# Tuning a minibinder against Mth938-like domain-containing protein

The target is Mth938-like domain-containing protein: MVRIDSTTFGEIKIDGKVYYSDVIVWWDGRVEYREKSHVFAVDEYAKIAKEKPDCIVVGTGQAGVVRLEPQVLDLAREQGIEIFTEKSPKAIEIFNAFVKEGKRAVAVIHVTC

The starting minibinder is: SPGITDEQLDRIYDLARRNPELFFRIFLRFLNGGGEEEEEEEEEDEEEEREIVEVLSQLSPEQLRQLYDLI

A model of the two together, with the target as the first chain:
């Protein structure tokens, strides 16, 4: 069972391993690097939505800088995918809780601002 | 073009780690062209604000935009 252990500015620890980039973390334990961006855009959403998650938890950074393109919210509603947005320290708590519940959760985590 | 030095980046990361919200609020001021103007702050935040202003004032507008993409 995957667990995001902690995050501080510029760092995230997942299953005991420290990463120094933004990440996508899947319910099955996959961790992918993502290019830093202050926008969670439709193209990235679409790649995640192909796997039909129950929910996407967006960690908006330590200062909450990340914004979602409005079309992402519209598409998620149409496709039955719940989206949660929180500053990254809280977002990882929400992700961990969903994984413990057996949900197909995906965390998209910005680790800097 | 000449980038932000390693010393500057280390200092920026240190300041942003200590207080990310304060750092970013001041950083937005610099991105918008009003960076050296101080807002009223709690006394402990005044010192931290001065440290952030000091490092960000060393950066050109282009370097500030580069920094935005890095963090």
């Amino acid at each position: 069972m995957v667990r995001i252990d902690s995050t501080t500015f510029g760092e995230i620890k997942i299953d005991g391993k420290v990463y120094y980039s933004d990440v996508i973390v899947w319910w099955d334990g996959r961790v992918e690097y993502r290019e830093k961006s202050h926008v969670f855009a439709v193209d990235e959403y679409a790649k995640i939505a192909k796997e039909k998650p129950d929910c996407i938890v967006v960690g908006t950074g330590q200062a909450g800088v990340v914004r979602l393109e409005p079309q992402v919210l519209d598409l998620a509603r149409e496709q039955g995918i719940e989206i949660f947005t929180e500053k990254s320290p809280k977002a990882i708590e929400i992700f961990n809780a969903f994984v413990k519940e057996g949900k197909r959760a995906v965390a998209v985590i910005h680790v800097t601002c | 073009s000449p980038g932000i030095t390693d010393e500057q980046l280390d200092r920026i990361y240190d300041l942003a780690r200590r207080n990310p919200e304060l750092f970013f609020r001041i950083f937005l001021r610099f991105l918008n062209g009003g960076g050296e103007e101080e807002e009223e702050e709690e006394e402990e935040d005044e010192e931290e604000e001065r440290e952030i202003v000091e490092v960000l004032s060393q950066l050109s507008p282009e370097q500030l935009r580069q920094l935005y993409d890095l963090i």

All structures and binding changes here come from computer prediction, not from lab measurements.

## The first helix and its surroundings

Round 1 makes two mutations in the binder, R17M in helix 1 and F23W in helix 2, and the pair is predicted to be detrimental to binding. R17 originally rests against target F9 and hydrogen-bonds to its backbone, while F23 only grazes target C113. Methionine's side chain cannot donate that bond, and tryptophan adds bulk. Either could matter, but the variant has no reliable placement to inspect. The starting sequence remains the working design.

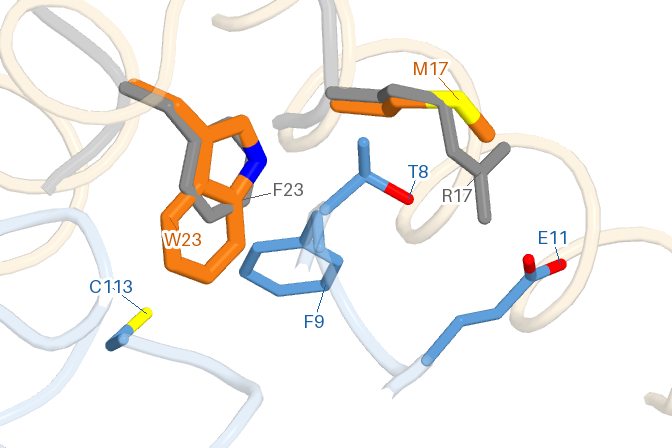
R17M and F23W near target T8, F9, E11 and C113, with old side chains in gray, new ones in orange and target residues in blue. The close-ups each come from a single predicted structure, whose polar contacts are dashed; some don't hold up in repeat predictions, and the text doesn't count them.

For round 2's variant, Y13V in helix 1 with Y68L in helix 4, the predicted strength of binding shrinks. Valine keeps tyrosine's contact with target F9, but L68 loses the hydrogen bond to target H38 and most of the packing there. That makes Y68L the likelier culprit, though it is not tested alone. A new salt bridge from binder R17 to target E11 does not make up the difference.

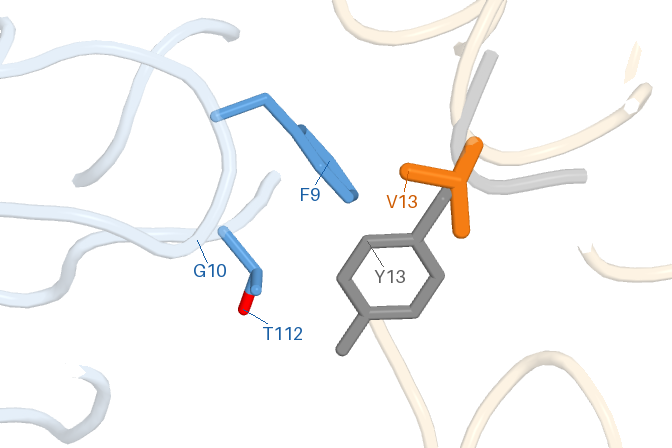
Y13V beside target F9, G10 and T112.

Were the binder to take on round 3's T5S, the expected result would be essentially no change in binding. Neither small polar residue holds a contact with the target from this loop position. Binder R17 again pairs with target E11, to no evident benefit, and T5 stays.

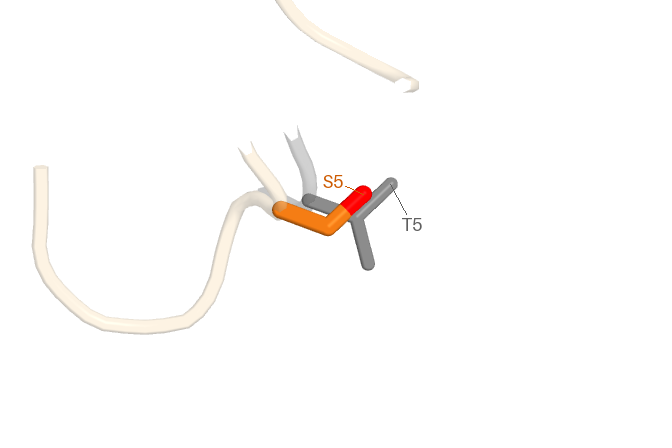
T5S, with no target residue close enough to draw.

## The C-terminus and the helices beside it

Round 4 combines A16E in helix 1 with I71Y at the C-terminus, and in this model they appear to leave the binder far worse at binding. A16 and I71 both lie against target F9. I71 also contacts target C113, and its backbone hydrogen-bonds to target H38, H110, T112 and C113. A charge beside the phenyl ring or a larger, more polar terminal residue could disturb this arrangement, but the new pose is too uncertain to tell.

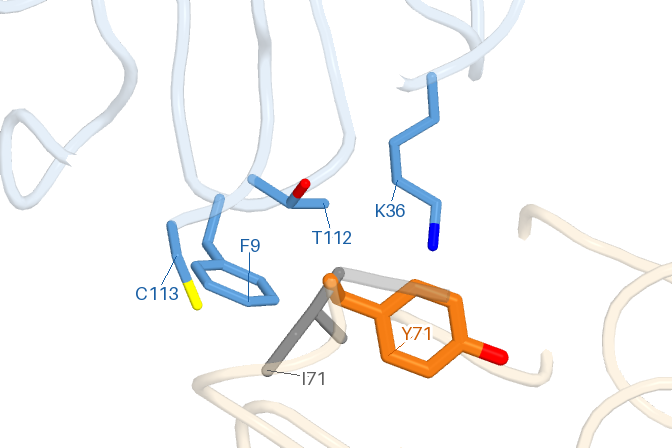
I71Y among target F9, K36, T112 and C113.

With I71F introduced in round 5, predicted affinity holds about steady. Phenylalanine preserves the backbone hydrogen bonds and the packing against target F9 and C113, and also leans on target T112. A nonpolar ring seems to fit in this sequence without offering an advantage, so I71 stays.

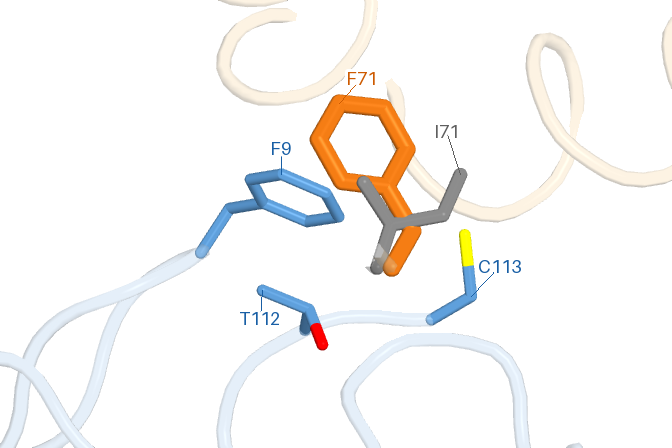
I71F beside target F9, T112 and C113.

Once round 6's Y13D is in the sequence, affinity is expected to be lower. The tyrosine ring that sits against target F9 becomes a short, charged side chain, and the binder can no longer be placed reliably. Aspartate prefers water and is probably a poor cover for an aromatic surface.

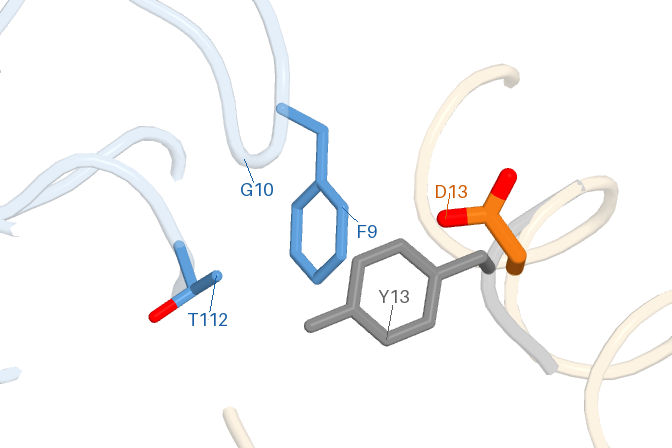
Y13D near target F9, G10 and T112.

Round 7's R17L is predicted, relative to the working design, to be detrimental to binding. Leucine still touches target F9 but cannot make arginine's hydrogen bond to that residue's backbone. Nonpolar contact alone seems insufficient here, so arginine's reach or polar tip may matter, which also fits the round containing R17M.

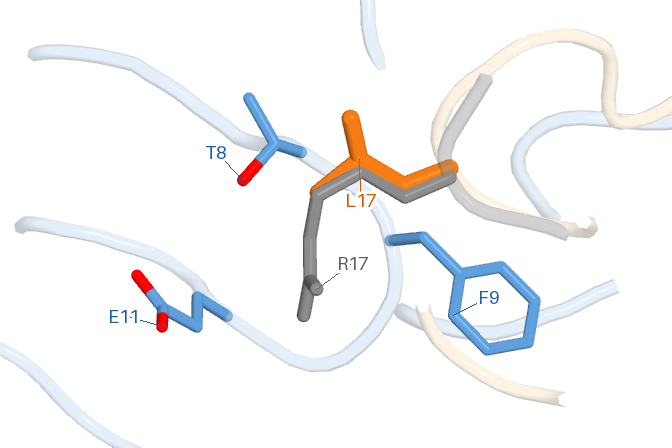
R17L near target T8, F9 and E11.

For the I71P variant in round 8, the computed strength of binding shrinks sharply, and no dependable pose emerges. Proline constrains the backbone and lacks an amide hydrogen. That plausibly suits it poorly to a position where the main chain forms a web of hydrogen bonds with the target.

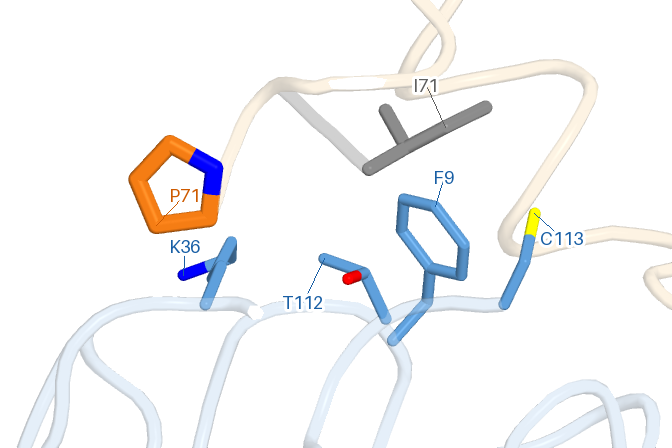
I71P laid onto the earlier design's pose, with target F9, K36, T112 and C113.

Were the binder to take on R17I and I71Q, as in round 9, the predicted result would be a large loss of binding. Isoleucine cannot supply R17's hydrogen bond, and glutamine puts a polar amide where I71 meets target F9 and C113. With the complex poorly defined, the two effects cannot be separated.

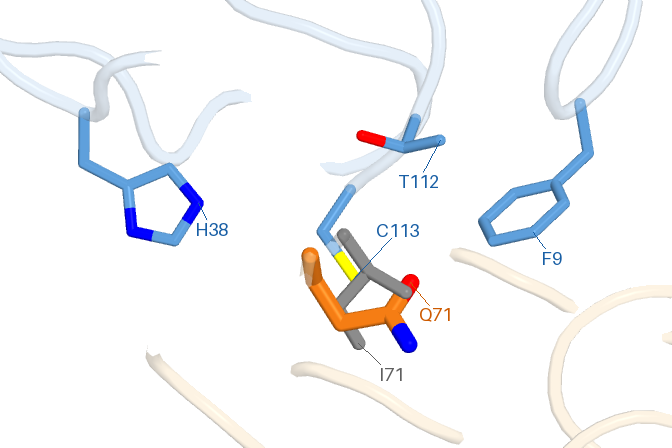
I71Q among target F9, H38, T112 and C113.

Round 10 pairs F24R in helix 2 with I71M, and the modelled binder appears far worse at binding. F24 normally covers target V65 and C113, a nonpolar patch unlikely to welcome arginine's charge. Methionine is nonpolar but more flexible than isoleucine, and may also contribute. The variant finds no convincing placement, and the working design is still the starting sequence.

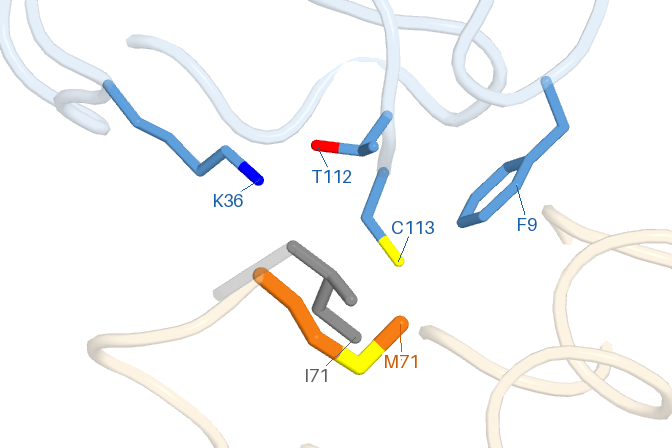
I71M near target F9, K36, T112 and C113.

## The face formed by helices 1 and 2

With F23L introduced in round 11, predicted affinity rises. The contacts do not explain why: leucine, like phenylalanine, only brushes target C113, and binder I71 even loses its contact with target F9. Perhaps the smaller side chain lets helix 2 settle more comfortably. F23L joins the working design.

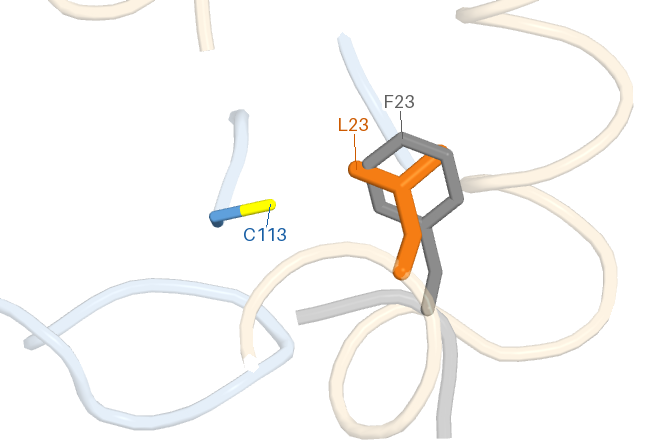
F23L beside target C113.

Once round 12's Y13R and F24H are in the sequence, affinity is expected to be much lower. In the working design, Y13 lies against target F9 and T112, whereas arginine scarcely reaches F9. Histidine keeps F24's contact with target V65 but trades target C113 for A63. Both mutations make a packing residue more polar, and either could account for the drop. Neither is kept.

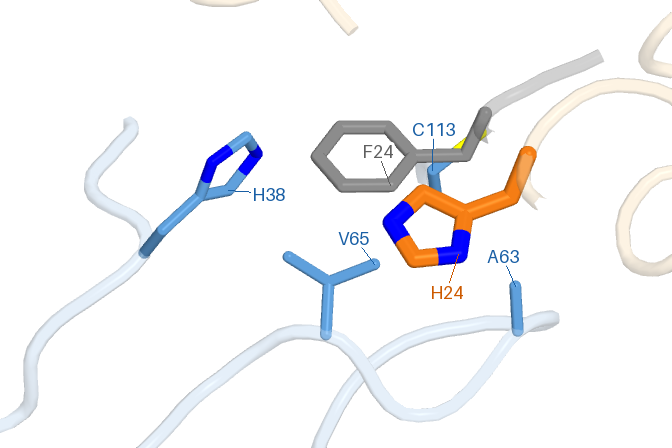
F24H among target H38, A63, V65 and C113.

Round 13 brings A16G in helix 1 and E21D in helix 2, a pair predicted to be beneficial for binding relative to the working design. Glycine gives up most of alanine's contact with target F9. Aspartate, one carbon shorter than glutamate, keeps both the packing against target A63 and the salt bridge to target K87.

Meanwhile, binder L23 and I71 come into contact with target F9, and binder Y13 reaches target G10. Trimming the side chains may let their neighbors close in, though neither mutation can be credited alone. Both are carried forward.

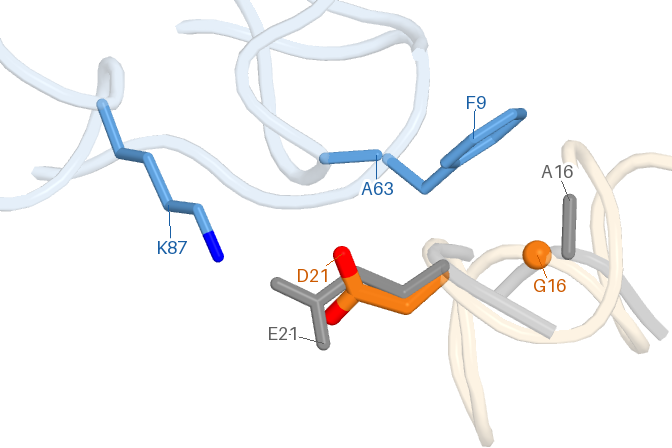
E21D and A16G with target F9, A63 and K87.

## Helix 2 and the C-terminus around target C113

For round 14's variant, F24W with I71S, the predicted strength of binding shrinks. Tryptophan retains F24's contacts with target H38, V65 and C113 and adds target A63, which binder D21 stops touching. Serine keeps the terminal backbone bonds and adds hydrogen bonds to target H38, while binder L70's backbone bonds to target T112. However, I71's packing against target F9 is gone, and the extra polar contacts apparently do not replace it. The pair is set aside.

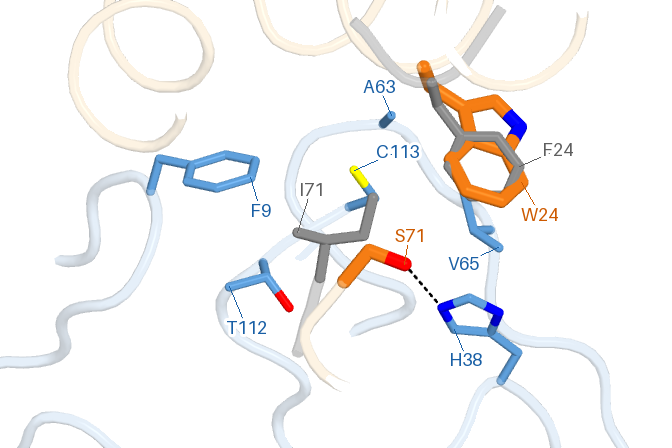
I71S and F24W with target F9, H38, A63, V65, T112 and C113.

Were the binder to take on round 15's L23F and I71F, the expected result would be a large loss of binding. Binder residue 23 shifts from target F9 to C113, and F71 loses the main-chain hydrogen bond with target C113. Binder Y13 also lets go of target G10 and T112, as binder P20 does of target F9. Since I71F is neutral in round 5, where F23 is also present, the two rings may fit poorly alongside G16 and D21. The working design is unchanged.

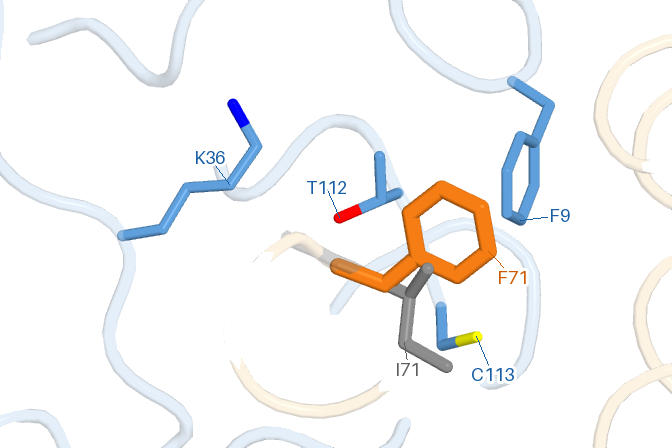
I71F among target F9, K36, T112 and C113.

In round 16, I71S alone appears in this model to leave the binder far worse at binding. The backbone hydrogen bonds to target H110, T112 and C113 survive, but packing against target F9 and C113 disappears, suggesting that the nonpolar side chain matters in its own right. The loss exceeds that of round 14, so F24W seems to cushion it. I71 is retained.

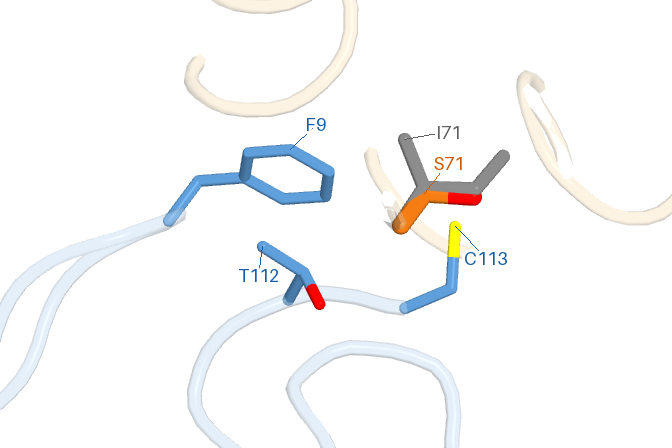
I71S beside target F9, T112 and C113.

## The whole interface

The best design overall comes from round 13. It carries A16G, E21D and F23L, has a confidently modelled interface, and is predicted to bind far better than the start.

Its sequence is: SPGITDEQLDRIYDLGRRNPDLLFRIFLRFLNGGGEEEEEEEEEDEEEEREIVEVLSQLSPEQLRQLYDLI

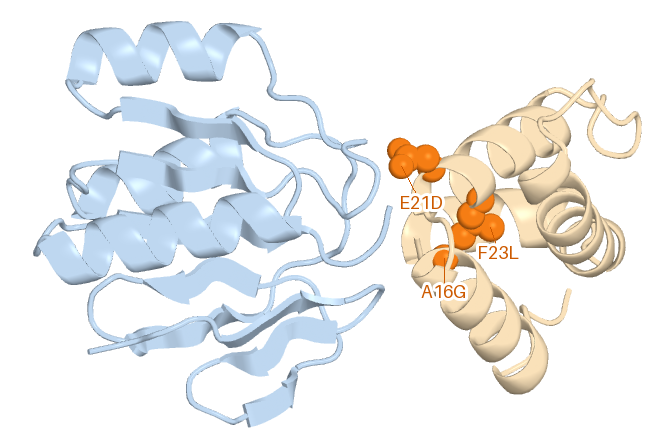
The final complex, with the target in pale blue, the binder in pale orange and the side chains that differ from the start as orange spheres.

The predictions favor a binder that surrounds target F9, here with Y13, R17, P20, L23 and I71. Tyrosine at binder position 13 and arginine at 17 fare better than aspartate and leucine respectively. Binder F24 supplies a nonpolar ring for target H38, V65 and C113, an acidic residue at 21 pairs with target K87, and Y68 offers both a ring and a hydrogen bond to target H38. Those three positions change only alongside others, so their individual roles are less certain.

At binder position 71, the predictions favor a backbone free to hydrogen-bond and a nonpolar side chain, with isoleucine the most dependable choice. They also reward modest trimming: leucine at 23, and glycine at 16 together with aspartate at 21. They argue against proline or serine at the C-terminus, charged replacements for the rings at 13 and 24, and phenylalanine at both 23 and 71 once 16 and 21 have been shortened.